# Mutating a helical minibinder against a CBS domain-containing protein

The target is a CBS domain-containing protein from Pseudomonadota.

Target sequence: MLIDRLLPEARELLVTIKDGSPLIDAANQFRKGIDLVVVCDESGRACGVVTKTDVVAKMSQCGGASCTEPASTVMTRKIVSCQASDWGTAVWASMKEHRLKNLPILDGESRPIGVMTARLVLQLLLEETSDEEALLRDYVMNVGYH

Starting binder: SARMLLRMLQRALRRARNLYRQFAAAEDAGSEDADRIADELFPQLHEVFDLIFSLIRRLQRIKRENQ

This is the structural model for those sequences.
Amino acid sequence: MLIDRLLPEARELLVTIKDGSPLIDAANQFRKGIDLVVVCDESGRACGVVTKTDVVAKMSQCGGASCTEPASTVMTRKIVSCQASDWGTAVWASMKEHRLKNLPILDGESRPIGVMTARLVLQLLLEETSDEEALLRDYVMNVGYH
Amino acid sequence: SARMLLRMLQRALRRARNLYRQFAAAEDAGSEDADRIADELFPQLHEVFDLIFSLIRRLQRIKRENQ
């Protein structure tokens, strides 16, 4: 199954800020289910990501002064991302390879359109395998056996 | 046999579903167990996919032998 099936859900998890925005704006976005903020440049293209861990690490180093610094000073610039046309199994493999639980979904112009989470990918994979089992069960029961 | 592979697949899929429910509940509760359960899900889903492929290959062989 392609991850595009989960775009409505993944879009609801998308939060963006501008690269010049103060770090406190990213910190204010974290809540239940929102663990990643996508940082965009002036053209709306993703140029980095910020996690809760990134914010905590920066604030611990700078004693709180960091909350007024731009998000660009904290963000991870090497974005591991996925596309709506990716297979759920490929996205899962990428998450495990990079030890990431959240991947931004980018379009062909590097614009964020959602965030794919481990929870959403696992849900997709279980749905895919359940659908396949049902087809195979029907085949075994109706064509191969009496 | 194809029926044996189907039963193995059904058991593996039941285990994967149970682990997913535990994972989702742990995430909703903010529990530290969520990461551990997700790591258990990876090999379980791999087993499910392996059984799906094994059953497909078995059924294709049976179909060819019946022609």

All structures and effects described here are computed predictions, and none has been confirmed by experiment.

## Step 1: L6A/L13T/L45N

On the binder's first helix, L6 lies against target R137 and V140, and L13 against target T129, S130 and E133. On the second, L45 meets target L125 and L126. Computed binding goes down sharply, so the starting binder remains the parent sequence. Binder A6 loses target R137, T13 loses target T129, and N45 only grazes the surface. Shrinking these leucines probably strips away nonpolar contact, though the blame cannot be divided among them.

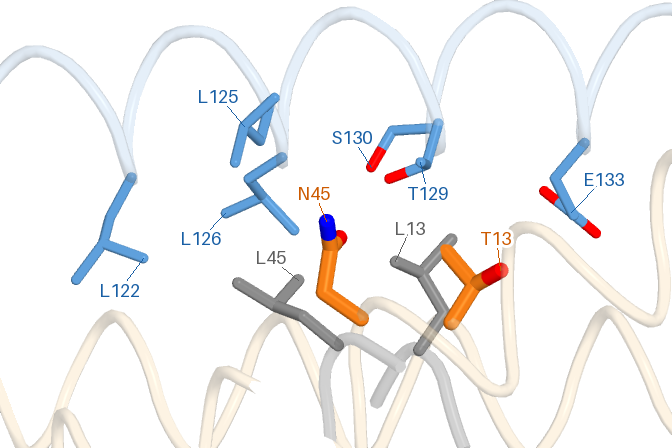
L13T and L45N near target L125, L126, T129 and E133, with old side chains gray, new ones orange and target residues blue. In every panel, a dashed line is a polar contact in that particular model; the text goes by what most predictions agree on, which may be fewer bonds.

## Step 2: Y20F/L55M/I56A

Binder Y20 rests against target R119, L122, Q123 and L126, while L55 and I56 both touch target L136. Computed binding barely moves, and the parent sequence stays. F20 keeps the tyrosine's partners, suggesting that the ring matters more than the hydroxyl. M55 adds target V140, perhaps offsetting A56's loss of contact.

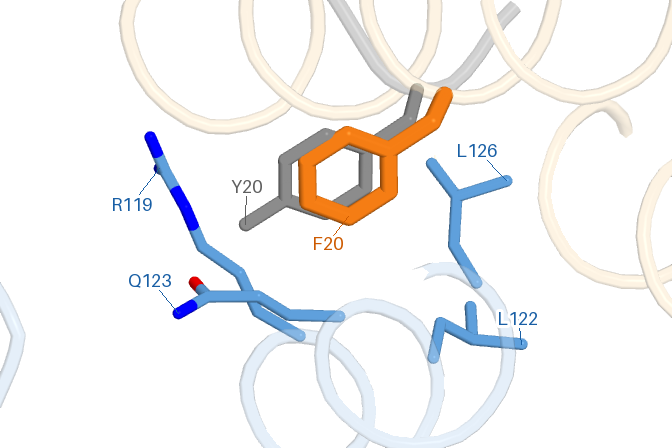
Y20F beside target R119, L122, Q123 and L126.

## Step 3: L13I/F42M/L45K

Binder L13 spans target T129, S130 and E133, F42 touches target W92, and L45 covers target L125 and L126. The combination is computed to be strongly unfavorable and is dropped. M42 still meets target W92, but I13 keeps only target E133 and K45 only target L125. As in step 1, positions 13 and 45 change together. A β-branched residue may fit poorly at 13, and a polar group at 45 is probably costly beside the target's leucines.

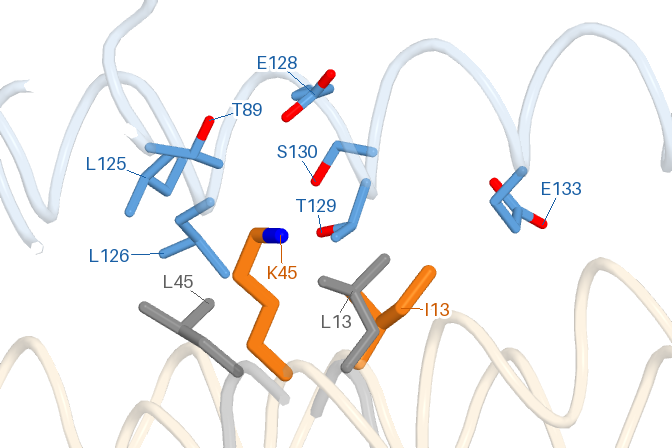
L45K and L13I near target L125, L126, T129 and E133.

## Step 4: F23Y/D28Y/L55M

Binder F23 contacts target R119 and L122, D28 forms a salt bridge with that arginine, and L55 touches target L136. Computed binding goes down, leaving the parent sequence in place. Y23 and M55 keep their partners, while Y28 trades the salt bridge for contact with target K32. Since L55M was tolerated in step 2, suspicion falls on the new tyrosines.

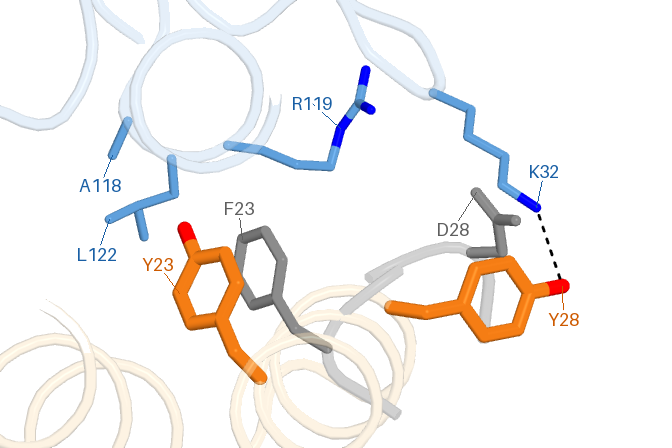
F23Y and D28Y near target K32, R119 and L122.

## Step 5: A24V/A38V/P43D

Binder A24 and A38 only brush target R119 and W92, respectively, and P43 makes no lasting contact. This set is computed to be favorable and becomes the parent sequence. V24 settles against target R119, V38 lightly touches target A118 and L122, and D43 forms a salt bridge with target K96. Removing a proline may also steady the second helix, although no mutation is tested alone.

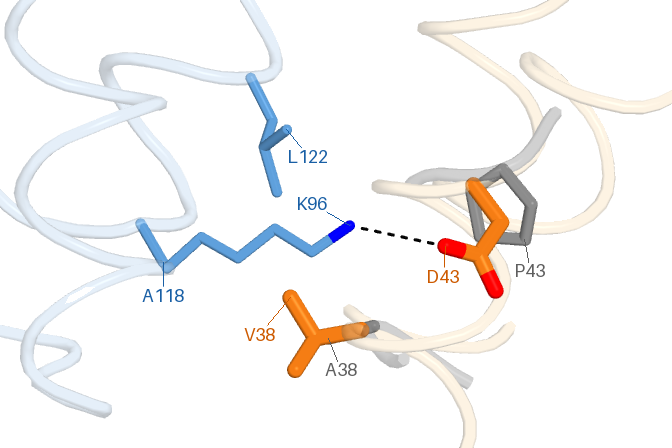
A38V and P43D with target K96, A118 and L122.

## Step 6: A34S/F49M/L51E

Binder F49 now lies against target T89, W92 and T129, whereas A34 and L51 are clear of the target. Computed binding goes up, and all three mutations are carried forward. M49 contacts target W92, L125 and L126, while S34 and E51 remain outside the interface. Target K101 now meets binder F23 and V38, and its salt bridge shifts from binder D35 to D39. The gain may reflect this resettling, but the contacts single out no mutation.

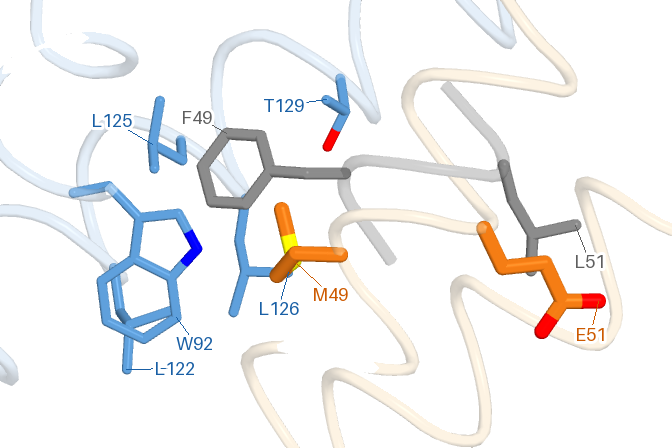
F49M and L51E near target W92, L125 and L126, with the old binder laid onto the new pose.

## Step 7: L13W/R17L/F42W

Binder L13 touches target T129 and E133, R17 hydrogen-bonds to target S130, and F42 nestles among target W92, M95, K101 and A118. The computed effect is neutral, so the parent sequence stands. W42 keeps the same neighbors. W13 hydrogen-bonds to target T129 and the L126 backbone, possibly compensating for the bond L17 cannot make.

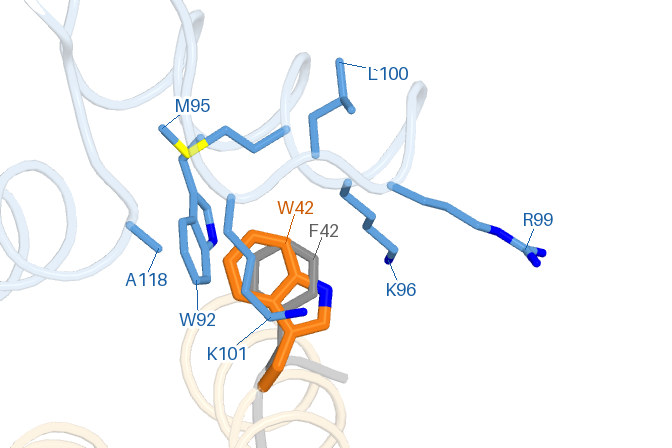
F42W among target W92, M95, K101 and A118.

## Step 8: S31T/V38A/M49F

Binder S31 sits in the loop, off the target. V38 touches target K101, and M49 meets target W92, L125 and L126. Computed binding holds level, and nothing is adopted. T31 and A38 make no stable contact, and F49 exchanges target W92 for L122. Neither V38 nor M49 therefore seems essential to the earlier gains.

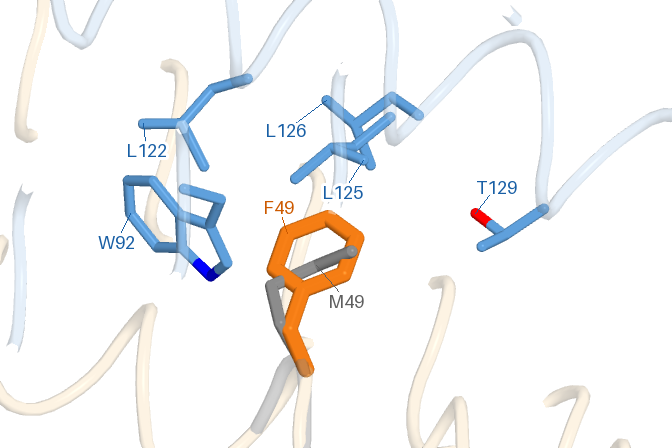
M49F near target W92, L122, L125 and L126.

## Step 9: R17Q/I56L/L59K

Binder R17 bonds to target S130, I56 spans target T129, E132 and L136, and L59 touches target L136. With computed binding essentially unchanged, the parent sequence stays. Q17 loses the hydrogen bond and L56 keeps only target E132. K59 retains its contact and adds a salt bridge to target E132, which may balance the losses.

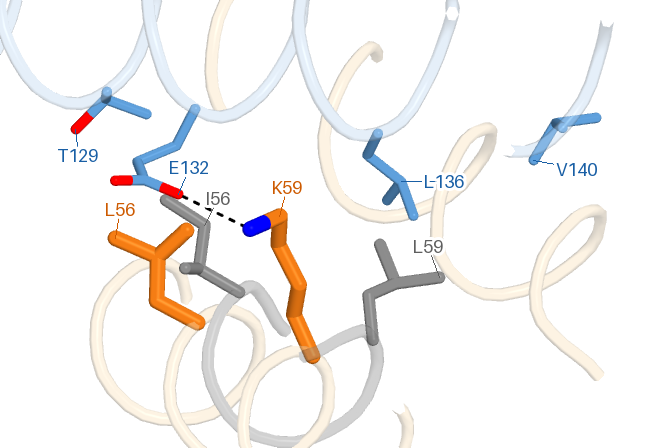
I56L and L59K near target T129, E132 and L136.

## Step 10: Y20F/L41T/F53A

Binder Y20 now hydrogen-bonds to the target R119 backbone, L41 is off the interface, and F53 covers target T89, L125 and T129. The set is computed to be neutral and is not kept. F20 loses the bond but keeps the ring contacts, and neither T41 nor A53 engages the target. The contacts do not explain why losing F53 costs so little.

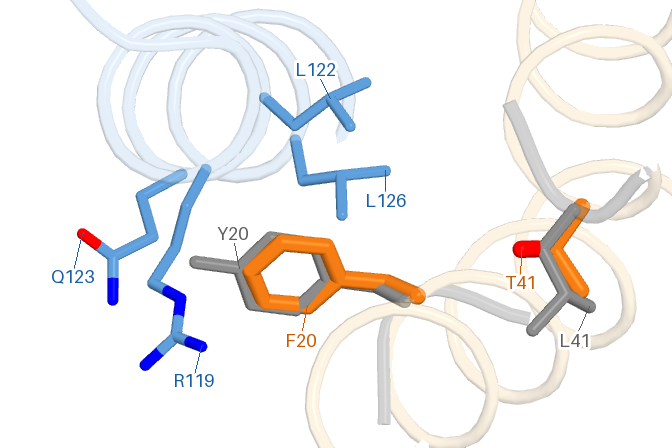
Y20F and L41T, with target R119, L122, Q123 and L126.

## Step 11: R3H/L6M/E27K

Binder R3 skims target V140 and M141, L6 touches target R137 and V140, and E27 pairs with target R119. Computed binding is steady, as is the parent sequence. H3 meets target V140, and M6 adds target E133 and L136. K27 turns to the binder's own D35, and binder D28 also loses its bridge to target R119. Either those bridges contribute little or the added packing compensates.

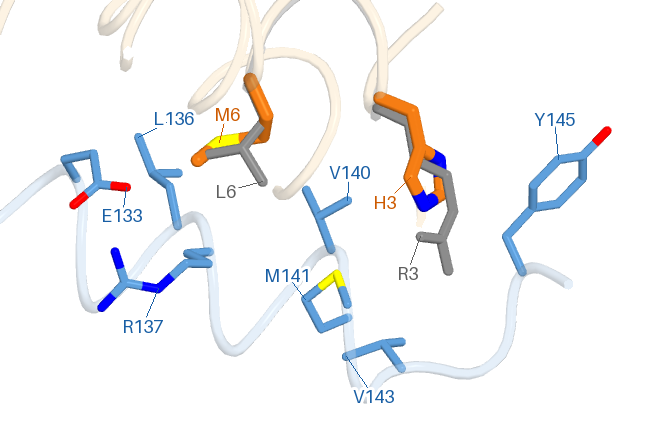
L6M and R3H near target E133, L136, R137 and V140.

## Step 12: H46K/Q60N/N66S

Binder H46 lies against target K96 and hydrogen-bonds to target W92, while Q60 and N66 bond to target E132 and Y139, respectively. No clear computed change follows, so the mutations are set aside. N60 and S66 preserve their bonds. K46 loses its bond and approaches the like charge of target R99, but its retained packing apparently suffices.

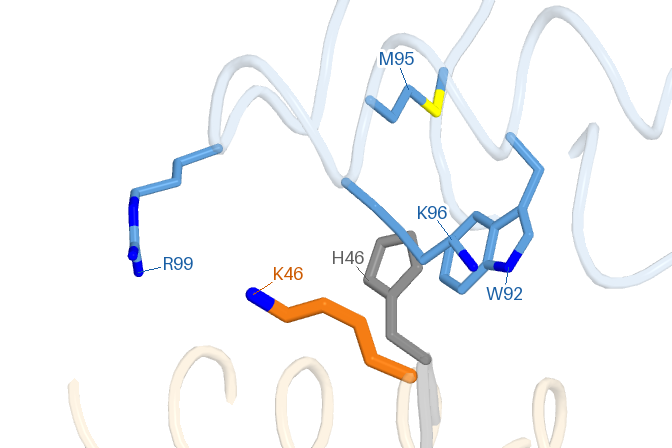
H46K near target W92, K96 and R99.

## Step 13: A2V/R3W/Q60R

Binder A2 and R3 graze target V140, R3 also skims target M141, and Q60 bonds to target E132. The computed result matches the parent sequence, which is retained. V2 and W3 firm up those light contacts, and R60 makes a salt bridge with target E132, though binder N66 loses its bond. These peripheral contacts may be too exposed to add much.

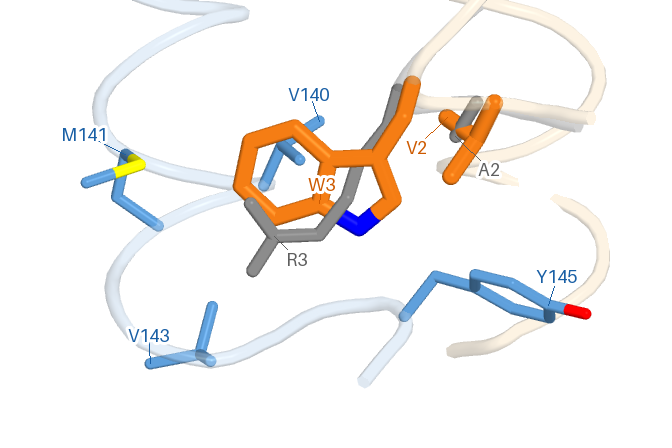
R3W and A2V beside target V140 and M141.

## Step 14: E27Q/S54D/R58Q

Binder E27 forms a salt bridge with target R119, while S54 and R58 have no regular target partner. Computed binding again stays level, and the parent sequence holds. D54 and Q58 remain uninvolved. Q27 hydrogen-bonds to the same arginine, suggesting that a charge is optional here.

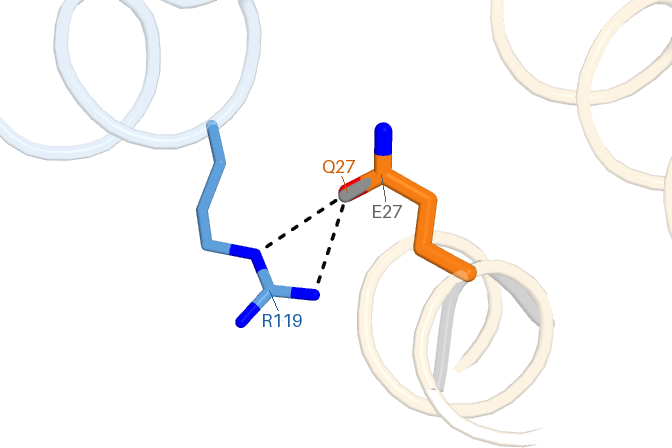
E27Q beside target R119.

## Step 15: A2F/F42Y/M49F

Binder A2 brushes target V140, F42 sits among target W92, M95, K101 and A118, and M49 meets target W92, L125 and L126. These mutations are computed to be neutral and are left behind. F2 spreads over target L136, Y139 and V140, and F49 behaves as in step 8. Y42 loses target M95 but hydrogen-bonds to the target L100 backbone. That site seems to accept various aromatic rings.

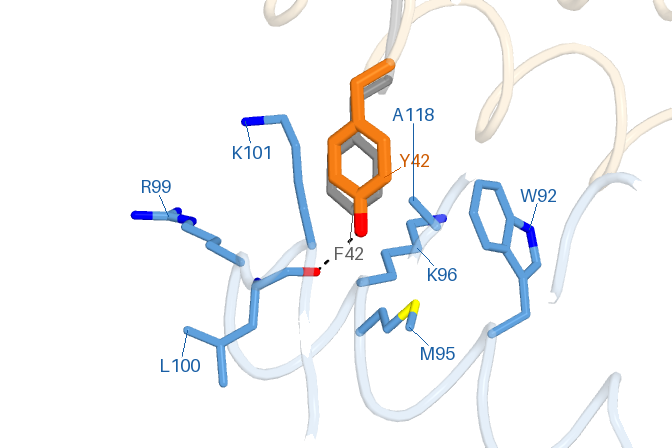
F42Y near target W92, M95, L100 and K101.

## Step 16: R3F/A16V/D39N

Binder R3 lightly touches target V140 and M141, A16 grazes target L126, and D39 pairs with target K101. Computed binding is about equal, so the parent sequence continues. F3 and V16 press closer, and N39 substitutes a hydrogen bond for the salt bridge. Binder L13, Y20 and M49 each lose a partner, perhaps cancelling any gain.

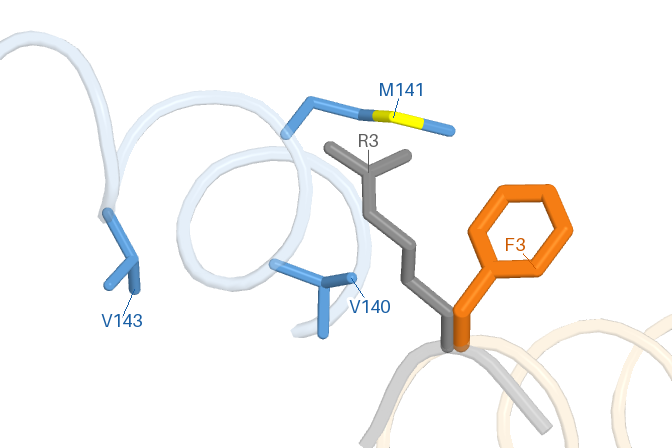
R3F beside target V140 and M141.

## Step 17: F23M/V24A/D39E

Binder F23 contacts target K101, A118 and R119, V24 touches target R119, and D39 bridges to target K101. The computed effect is negligible, and none is carried forward. M23 makes only glancing contact, A24 still reaches the arginine, and E39 switches to target R99. Neither F23 nor V24 appears indispensable.

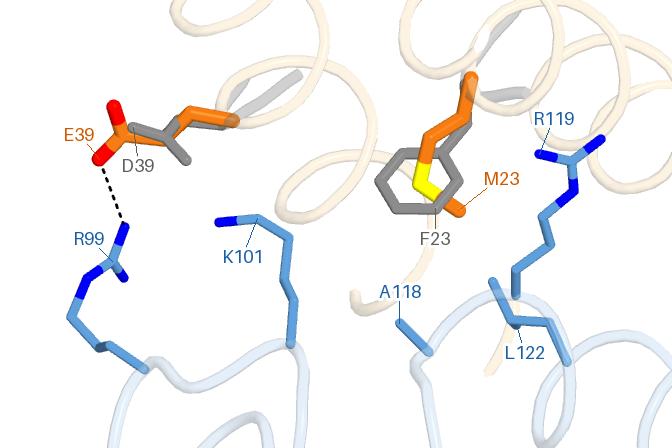
F23M and D39E near target R99, K101 and R119.

## Step 18: A2Q/Q60L/K63R

Binder A2 skims target V140, Q60 bonds to target E132, and K63 lies against target Y139. Computed binding shows no real shift, and the parent sequence is kept. Q2 meets target V140, L60 moves to target L136, and R63 stays on the tyrosine. Nonpolar contact can apparently replace the hydrogen bond at 60.

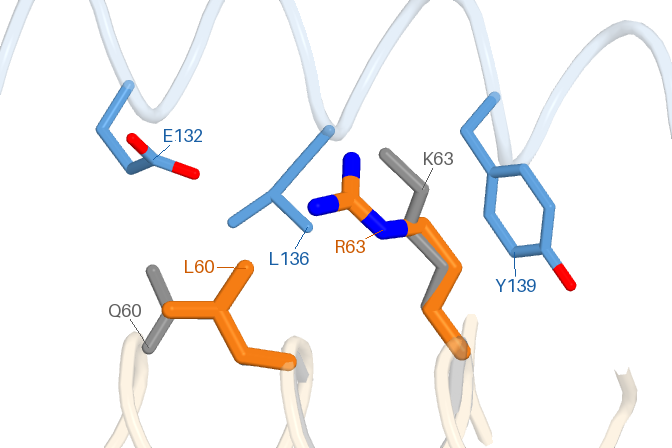
Q60L and K63R near target E132, L136 and Y139.

## Step 19: Y20F/M49F/K63A

Binder Y20 bonds to the target R119 backbone, M49 touches target W92, L125 and L126, and K63 meets target Y139. This combination is computed to be neutral and is not adopted. F20 again keeps its packing without the bond, F49 swaps target W92 for L122, and even A63 reaches target Y139. Preserved packing probably explains the tolerance.

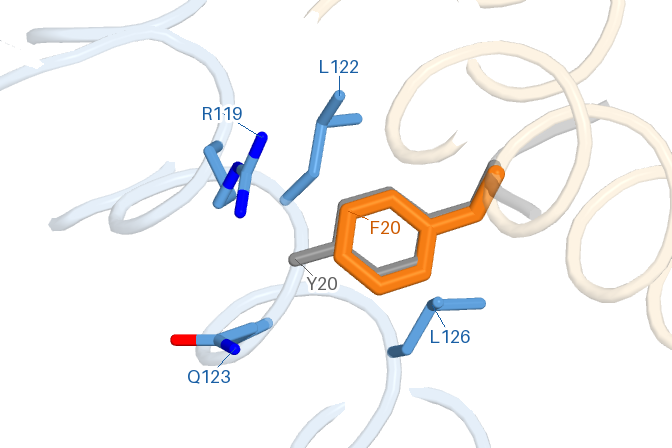
Y20F against target R119, L122, Q123 and L126.

## The best design and what the target favors

The best design comes from step 6 and carries A24V/A34S/A38V/P43D/F49M/L51E. Its computed binding is far above that of the starting binder, and its interface is predicted with confidence.

Final sequence: SARMLLRMLQRALRRARNLYRQFVAAEDAGSEDSDRIVDELFDQLHEVMDEIFSLIRRLQRIKRENQ

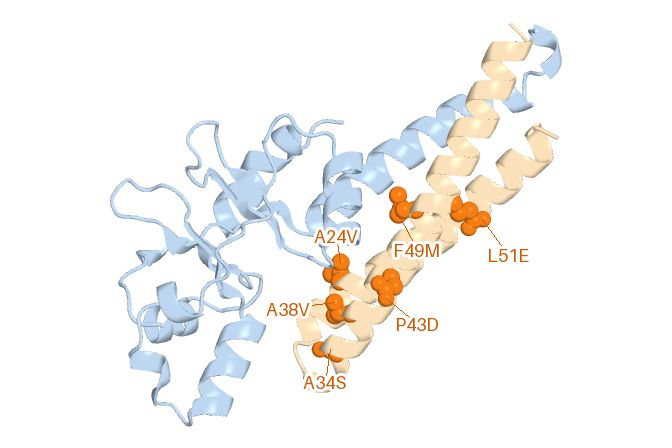
The final complex, with the target pale blue, the binder pale orange and side chains that differ from the start as orange spheres.

The predictions favor a nonpolar core along target W92, L122, L125, L126 and T129. That means leucine at binder 45, leucine or tryptophan at 13, aromatic rings at 20 and 42, and methionine or phenylalanine at 49. Leucine or methionine at binder 6 covers target R137 and V140.

Around this core, they favor acidic or polar groups facing the target's basic residues: binder 27 and 28 toward target R119, 39 toward target K101, and 43 and 50 toward target R99 and K96. Aspartate in place of proline at 43 belongs to a favorable set, though its own share is unknown. The binder's termini tolerate variety, with little predicted reward for extra bulk.

The combinations to avoid, by these predictions, put a polar or charged residue at binder 45 with a β-branched one at 13, or tyrosines at both 23 and 28.